# Designing a minibinder for a GNAT family acetyltransferase

The target is a GNAT family acetyltransferase from Synechococcales.

Target sequence: MMPYFRSQPPAPRLPEGFVLVMEDQPADAPAVNRFLQQCGAPVRSDNTIARALQASAWTVRLLRNDQLVGFVRVTSDQALNANLWDLGVVPDEPQAKRLLAVLVHAALSRLRKELPGCSISLASPPQAIEVLETFDFITDPNGIRAMGLDL

Starting binder sequence: RLRVIRDSSLTEDEAYDLEDELAFLLGPDDDDYYMAYRFRSKSSGDTITVSLKVRADGTVSAKVISKR

This is the structural model for those sequences.
């Protein structure tokens, strides 16, 4: 018997009206593109988004009335590391903290099952930091700092 | 193993696929709760949206909202 619950907080409850989607198949690139732009990302083509999705391992999505309202995208070498990308919820969502927790819990639950012991990291948006800390993410662990360069 | 009690719209093979999807997502809680979940069944190829009732004893009922 696998004690799958022992290293994780209780599952956050998904509010009424939202649907959790955890398919391996690529998400709809135009819908993801619109979601990302609503969240403040630069304008990019649907084809660029489609290529990113195709190269990613999987996504976790939240829908309301069939509209994409929450998202996280996972990449991994399937051995040592996984990264979370684009973690977010549409702006002005009153339940944003809970929806972020649902997204993070679902992604971590799958990663714990599929890649036990892998290193998980992300560059977090500011609004997700508190939620991520409830899941034991640590800012700058061991003094390690992220460095970025836009090409 | 997670067990899903299903309505007649969800075939036995589709319920099995759902159980595999849910095995890592669900955990014990003091109260019953509901969540809506969408998955693609490898058995049927359909995209299925279910309403899940997750009970405190770990059993799960699934009612089909839609299939595509």
């Amino acid at each position: 018997m696998m004690p799958y619950f022992r290293s994780q907080p209780p599952a956050p409850r998904l509010p009424e009206g939202f649907v959790l989607v955890m398919e391996d198949q690529p998400a709809d690139a135009p819908a993801v593109n619109r979601f990302l732009q609503q969240c403040g990302a630069p304008v990019r083509s649907d084809n660029t988004i489609a290529r990113a999705l195709q190269a990613s391992a999987w996504t976790v999505r939240l829908l309301r009335n069939d509209q994409l309202v929450g998202f996280v995208r996972v990449t991994s070498d399937q051995a040592l590391n996984a990264n979370l990308w684009d973690l977010g919820v549409v702006p002005d969502e009153p339940q944003a903290k809970r929806l972020l927790a649902v997204l993070v819990h679902a992604a971590l639950s799958r990663l714990r099952k599929e890649l036990p012991g892998c290193s998980i990291s992300l560059a977090s948006p500011p609004q997700a930091i508190e939620v991520l800390e409830t899941f034991d993410f640590i800012t700058d662990p061991n003094g390690i700092r992220a460095m970025g360069l836009d090409l | 193993r997670l067990r899903v009690i299903r309505d007649s719209s969800l075939t036995e093979d589709e319920a099995y696929d759902l159980e595999d999807e849910l095995a890592f997502l669900l955990g014990p809680d003091d109260d019953d709760y509901y969540m809506a979940y969408r998955f693609r069944s490898k058995s049927s190829g359909d995209t299925i949206t279910v309403s899940l009732k997750v009970r405190a004893d770990g059993t799960v009922s699934a009612k089909v909202i839609s299939k595509r």

Nothing here comes from an experiment: all structures and effects on binding are computed predictions.

## The second strand and its surroundings

With respect to the target, is the Arg38Ser/Arg40Glu variant predicted to bind more tightly than the starting design? Binder Arg38 pairs its backbone with target Leu20, lies against Val21 and forms a salt bridge with Asp66, while binder Arg40 hydrogen-bonds to target Gln25.

No; predicted binding is weaker, so the starting design remains the running best. Ser38 adds hydrogen bonds to target Met22 and Glu23 but loses the salt bridge, and Glu40 only grazes target Asp24 and Gln25. Removing positive charge beside an acidic patch probably hurts, though neither mutation is isolated.

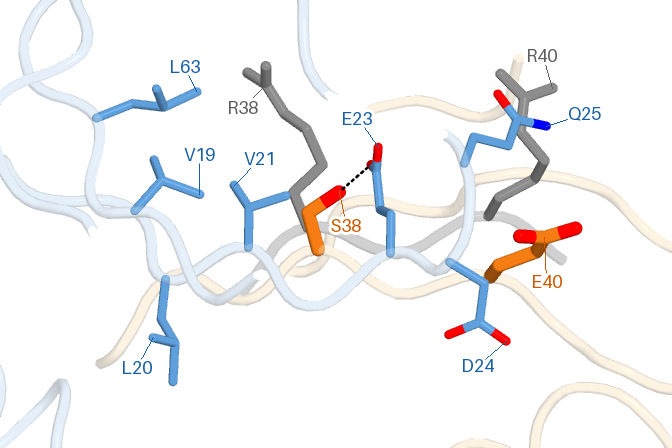
Arg38Ser/Arg40Glu near target Val21, Glu23, Asp24 and Gln25, with old side chains in gray, new ones in orange and target residues in blue. Each close-up shows one of several predicted models, with close polar atoms joined by dashes; the discussion ignores those that don't recur across predictions.

What is the call on Asp20Trp/Phe39Lys/Thr49Met: keep, cut, or indifferent? The original binder residues make only glancing contact with target Lys113, Glu23 and Val19, respectively.

Cut; modelled binding worsens sharply. The variant cannot be reliably placed on the target, so contacts cannot show which mutation is responsible.

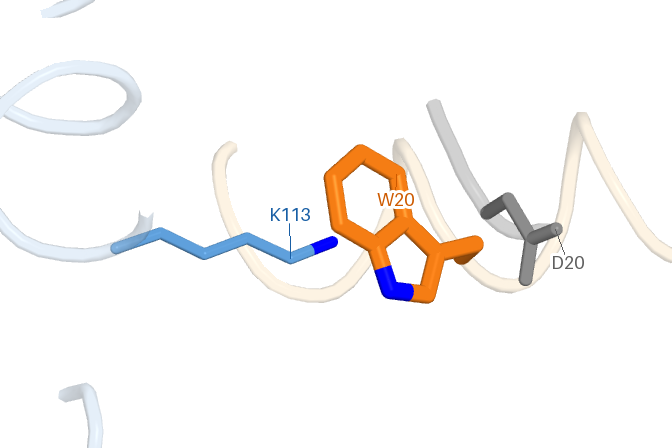
Asp20Trp beside target Lys113, with the variant overlaid on the earlier design's pose.

Should I expect Arg38Val to boost binding? This step replaces only the arginine that rests on target Val21 and reaches Asp66.

No, expect a decline. Val38 still touches target Val21 and bonds to the backbone of Leu20 and Met22. Valine suits a strand, but like serine it is short and uncharged, so the likely cost is lost attraction to the acidic patch.

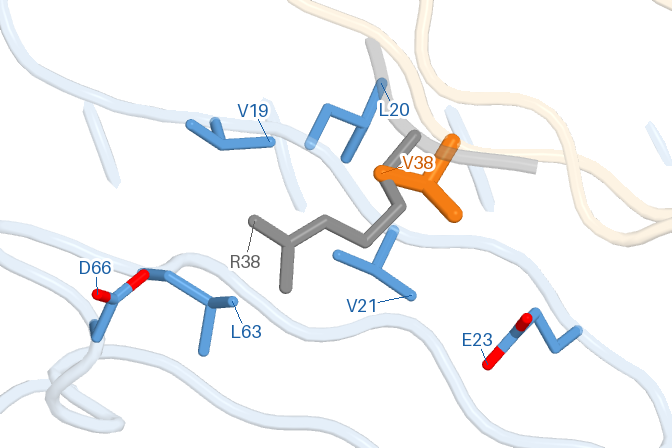
Arg38Val with target Leu20, Val21, Glu23 and Asp66.

Does Leu26Lys strengthen predicted binding to the target? Leu26 sits in a binder loop and has no lasting contact across the interface.

No, predicted binding gets much weaker. No dependable pose emerges. The leucine may support the binder's own structure in a way that a charged lysine cannot.

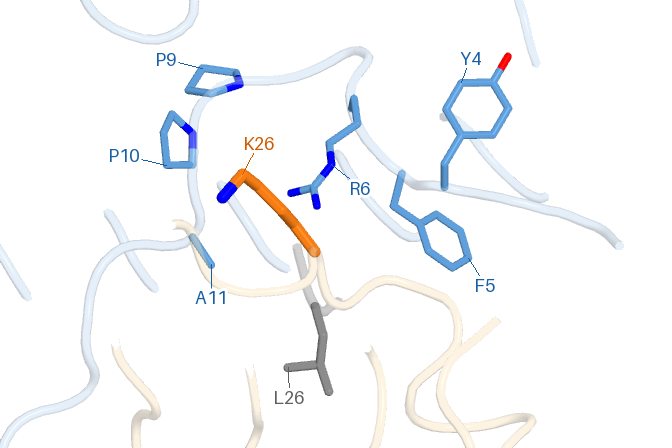
Leu26Lys with target Tyr4, Phe5, Arg6, Pro9, Pro10 and Ala11.

Does Ala36Lys/Tyr37Ala/Asp46Ala gain or lose computed affinity compared with the running best? In the binder's second strand, Ala36 touches target Val19 and pairs with the Leu20 backbone, while Tyr37 lies against target Leu20 and Met22. Asp46, in the third strand, has no regular partner on the target.

It gains predicted affinity and becomes the running best. Lys36 keeps the alanine's contacts, Ala37 only brushes target Val19 and Leu20, and Ala46 stays out of contact. Binder Phe24 loses a hydrogen bond to target Ser109, and binder Met35 leaves target Leu20. These contacts do not explain the gain. A less negative binder may suit the target's acidic patch, but no single mutation can take the credit.

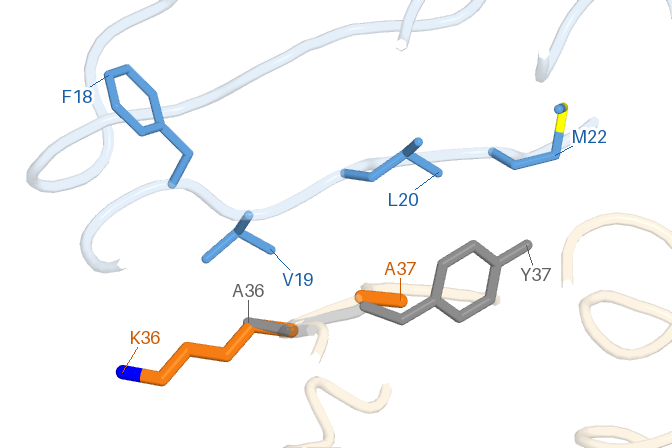
Ala36Lys/Tyr37Ala beside target Phe18, Val19, Leu20 and Met22.

Is Arg38Val expected to bind the target more tightly than this new running best? Here binder Arg38 pairs with the backbone of target Leu20 and Met22, touches Val21 and bridges to Asp66.

No; computed binding is far weaker. Valine preserves the backbone pairing and the Val21 contact but not the salt bridge, again suggesting that arginine's charge and reach matter.

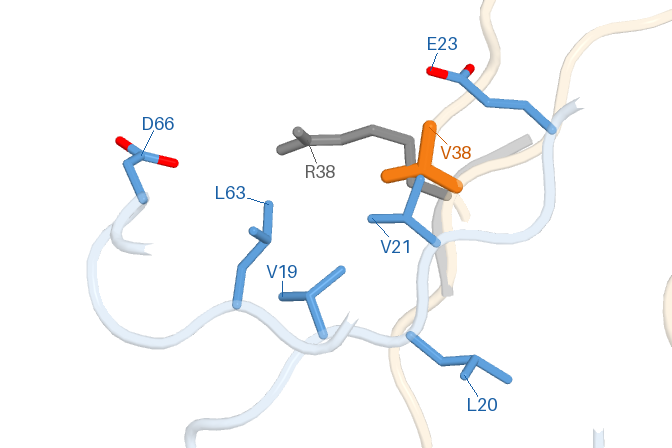
Arg38Val among target Val19, Val21, Leu63 and Asp66.

## The helix and the adjoining loop

Keep, cut, or indifferent: how does Glu21Phe/Gly27Pro/Arg38Val fare? The binder's helical Glu21 skims target Met22, its loop residue Gly27 has no stable contact, and its Arg38 holds the target strand and Asp66.

Cut; predicted binding worsens greatly, and the binder's placement becomes uncertain. Arg38Val alone already causes a large drop, so this step says little about its companions.

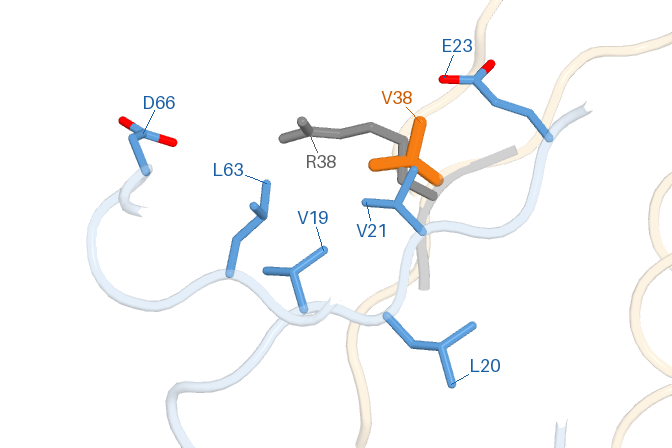
The Arg38Val mutation of this variant, with target Val21, Glu23 and Asp66.

Should I expect a boost from Leu26Lys/Gly27Pro/Thr47Ser? Neither the two binder loop residues nor Thr47, in the third strand, consistently touches the target.

No, expect essentially no change; the running best stays. Ser47 hydrogen-bonds to target Glu23, while Lys26 and Pro27 find no steady partners. The binder gains contacts with target Leu14 and Leu20, but its helix loses those with target Ala106, Arg110 and Lys113. Gains and losses may cancel.

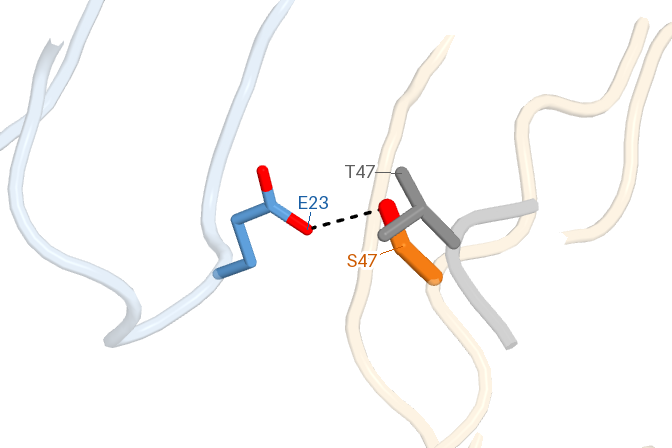
The Thr47Ser mutation of this variant, beside target Glu23.

Does Gly27Pro alone strengthen predicted binding? The loop glycine has no persistent target contact to give up.

No, modelled binding gets weaker. Pro27 does not engage the target either, but the neighboring helix adjusts: it gains contacts with target Met22, Ser109 and Lys113, while binder Leu25 leaves target Ala106. Proline restricts the backbone, and its effect may depend on how the rest of the loop sits.

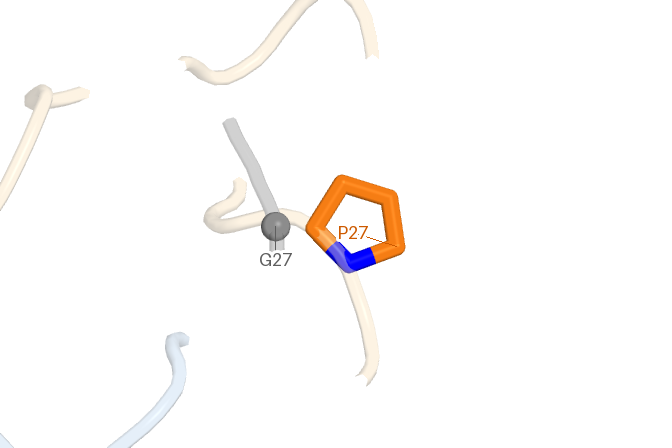
Gly27Pro, with no target residue near enough to be drawn.

Does Phe24Asp gain or lose modelled affinity relative to the running best? Phe24 projects from the binder's helix onto target Met22, Ser109, Arg110 and Lys113.

Neither; predicted affinity is about conserved, and the mutation is not carried forward. Asp24 only grazes target Ala11 and His105. Binder Met35 regains target Leu20, while binder Arg38 loses its bridge to Asp66. The contacts do not explain this tolerance, which suggests that neither the aromatic ring nor that particular bridge is indispensable.

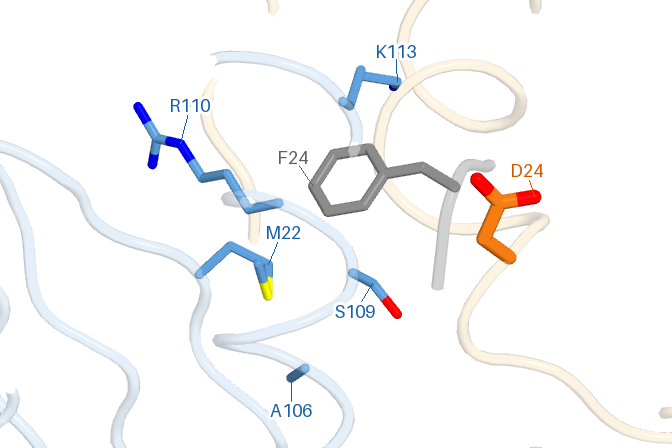
Phe24Asp with target Met22, Ala106, Ser109, Arg110 and Lys113.

Is Leu26Lys alone expected to bind the target more tightly than the current running best? The loop leucine still lacks a regular target partner.

No; binding is predicted to be far weaker. Lys26 brushes target Gln8, Ala11 and His105, and binder Phe24 trades target Lys113 for Ala106. A structural role for the leucine remains plausible, but it would have to depend on context, since lysine is tolerated alongside Gly27Pro/Thr47Ser.

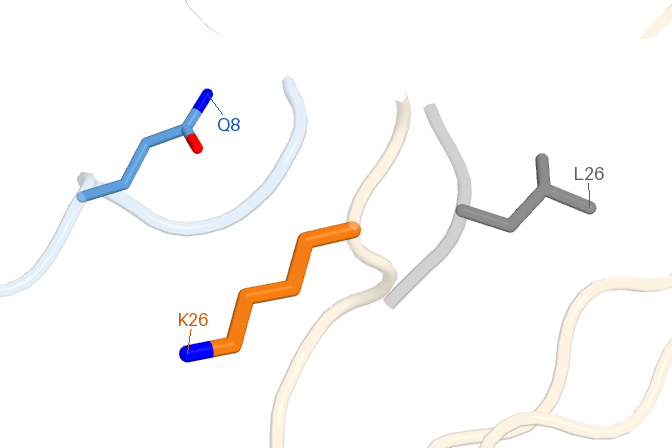
Leu26Lys near target Gln8.

What is the call on Glu21Phe: keep, cut, or indifferent? This glutamate in the binder's helix makes only faint contact with target Met22.

Cut; computed binding worsens steeply. Binder Phe21 and Leu25 both settle against target Leu20, and Leu25 leaves target Ala106. The bulky ring may draw the helix into a poorer position despite adding hydrophobic contact.

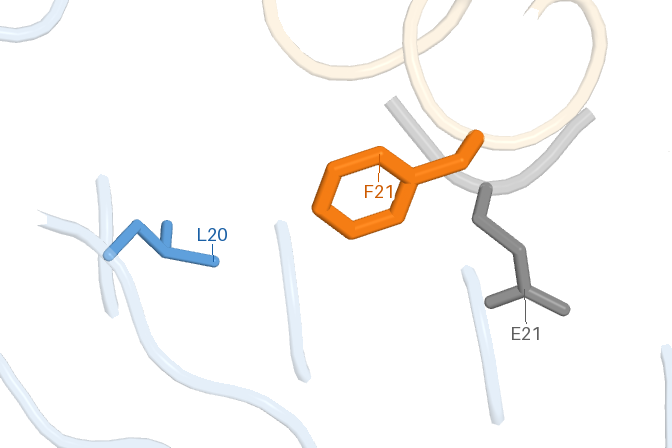
Glu21Phe beside target Leu20, with the old binder overlaid on the new pose.

## The sheet facing target Val19 to Glu23

Should I expect Thr49Lys to boost binding? Thr49, in the binder's third strand, lightly touches target Val19.

No, expect a decline. Lys49 rests more fully on Val19, but binder Arg38 switches its salt bridge from target Asp66 to Glu23 and comes close to target Arg61. Repulsion between the arginines may outweigh the added contact.

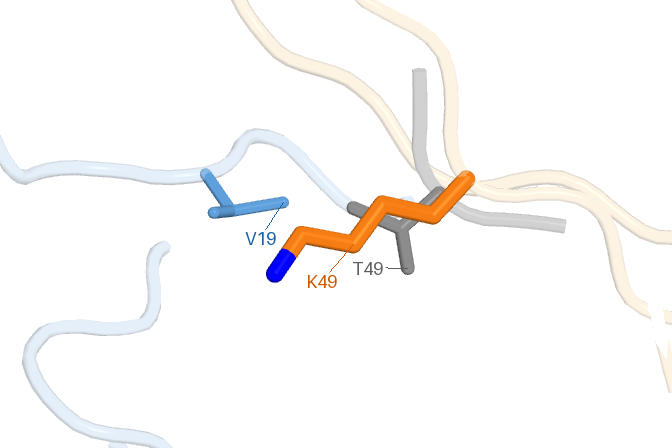
Thr49Lys beside target Val19.

Does Arg38Val/Ala62Ile strengthen modelled binding? Binder Arg38 engages target Leu20, Val21, Met22 and Asp66, whereas Ala62, in the binder's fourth strand, makes no sustained contact.

No, predicted binding gets much weaker. The pose shifts and the salt bridge disappears, although binder Thr47 gains a hydrogen bond to target Glu23. Ile62 remains out of contact. Losing the arginine could account for the drop, leaving the isoleucine's effect unknown.

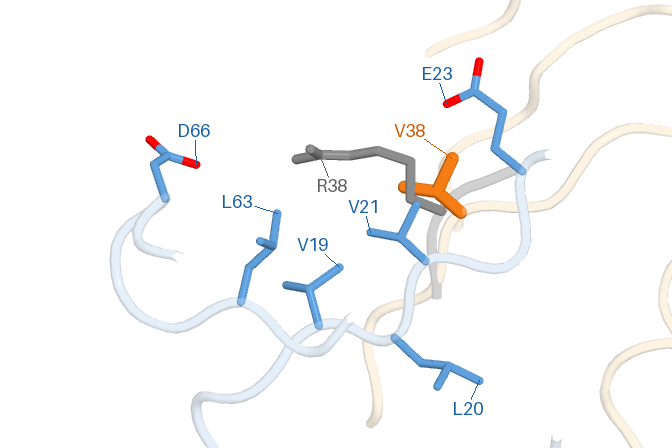
The Arg38Val mutation of this pair, with target Leu20, Val21, Glu23 and Asp66.

Does Thr47Ser by itself gain or lose predicted affinity? In the running best, this third-strand threonine has no steady hold on the target.

It gains modelled affinity and becomes the running best. Ser47 hydrogen-bonds to target Glu23, binder Arg38 leans on that same glutamate, and binder Met35 returns to target Leu20. Removing threonine's methyl group probably lets the hydroxyl turn toward the carboxylate more easily.

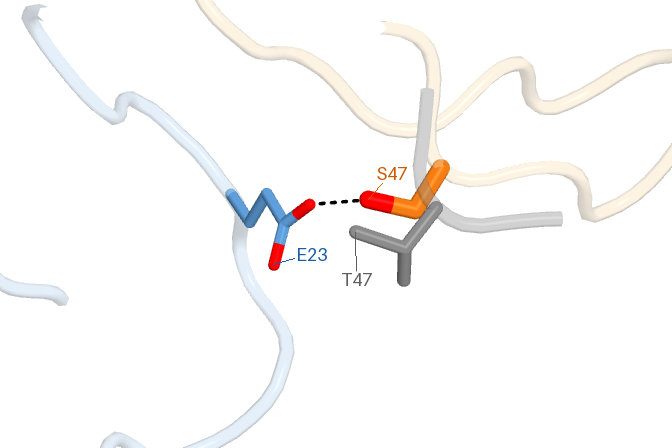
Thr47Ser next to target Glu23.

With Ser47 in place, is Arg38Val predicted to bind more tightly than the running best? The binder's arginine now touches target Glu23 as well as Val21, alongside its backbone pairing and its bridge to Asp66.

No; computed binding is weaker. Val38 keeps the pairing and the Val21 contact but loses both acidic partners. Binder Arg40 moves against target Glu23, apparently without making up the difference.

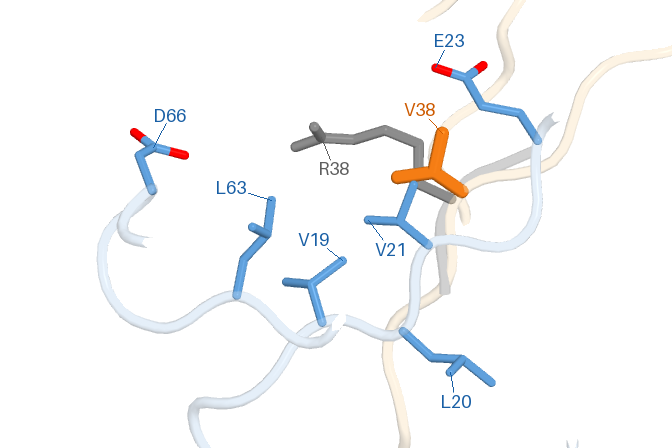
Arg38Val surrounded by target Val21, Glu23, Leu63 and Asp66.

## The loop facing target Ala11 to Arg13

Is Asp29Ile/Tyr33Asp one to keep, cut, or treat as indifferent? In the binder's loop, Asp29 forms a salt bridge with target Arg13, and Tyr33 lies against that same arginine.

Cut; modelled binding worsens severely. Ile29 has no lasting contact, while Asp33 touches Arg13 and forms its own salt bridge. Relocating the charge seems a poor substitute for an acid and an aromatic ring working together, though either mutation could dominate.

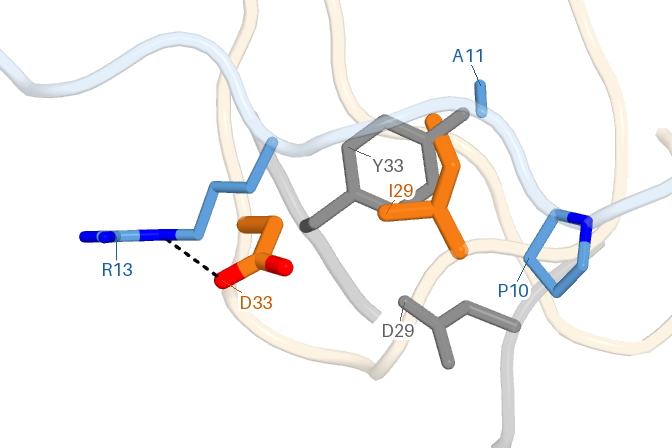
Asp29Ile/Tyr33Asp near target Pro10, Ala11 and Arg13.

Should I expect Gly27Pro/Ala56Lys to boost binding? Binder Gly27 now just reaches target Ala11, while Ala56, in another binder loop, has no consistent contact.

Yes, a boost is predicted, and both mutations join the running best. Binder Pro27 and Tyr33 rest against target Ala11. Binder Asp30 takes over from Asp29 in the salt bridge to target Arg13, and binder Asp32 adds a backbone hydrogen bond to that arginine. Lys56 finds no steady partner. Proline may stabilize a useful loop shape here, but it hurts by itself on an earlier design, so Ser47, Lys56 or both may make the difference.

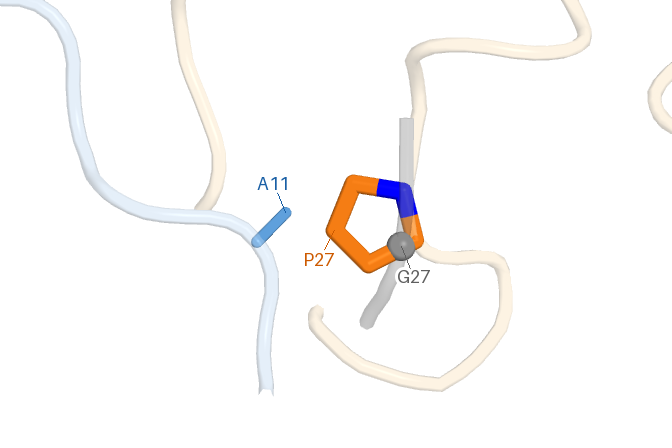
Gly27Pro beside target Ala11.

## The whole interface

The overall best design carries Gly27Pro/Ala36Lys/Tyr37Ala/Asp46Ala/Thr47Ser/Ala56Lys. Its predicted binding is far better than that of the starting design, and its interface is modelled with confidence.

Final binder sequence: RLRVIRDSSLTEDEAYDLEDELAFLLPPDDDDYYMKARFRSKSSGASITVSLKVRKDGTVSAKVISKR

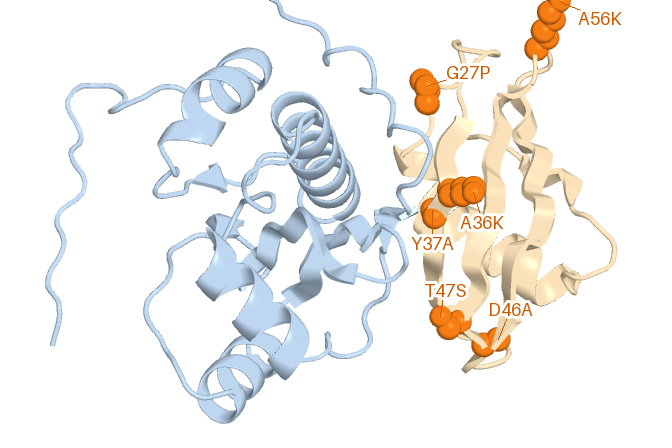
The final complex, with the target in pale blue, the binder in pale orange and side chains that differ from the start as orange spheres.

The predictions favor a binder strand that pairs with the backbone of target Leu20 and Met22 through positions 36 and 38. Alanine and lysine both support that pairing at 36, and 37 need not be aromatic. Position 38 favors arginine, long and positive enough to lie across target Val21 and reach Glu23 and Asp66. Nearby, position 47 favors the small hydroxyl side chain of serine, which bonds to target Glu23.

Around target Arg13, the predictions favor an acidic binder loop together with aromatic Tyr33, while binder Met35 covers target Leu14. Proline at 27 is favored only in combination with other mutations. On the helix, binder Phe24 and Leu25 provide hydrophobic contact with target Met22 and the target helix, although position 24 tolerates aspartate.

The same predictions argue against short, uncharged residues at binder position 38, phenylalanine at 21, lysine introduced alone at 26 or 49, and moving the loop's acid from 29 to 33 at the expense of the tyrosine.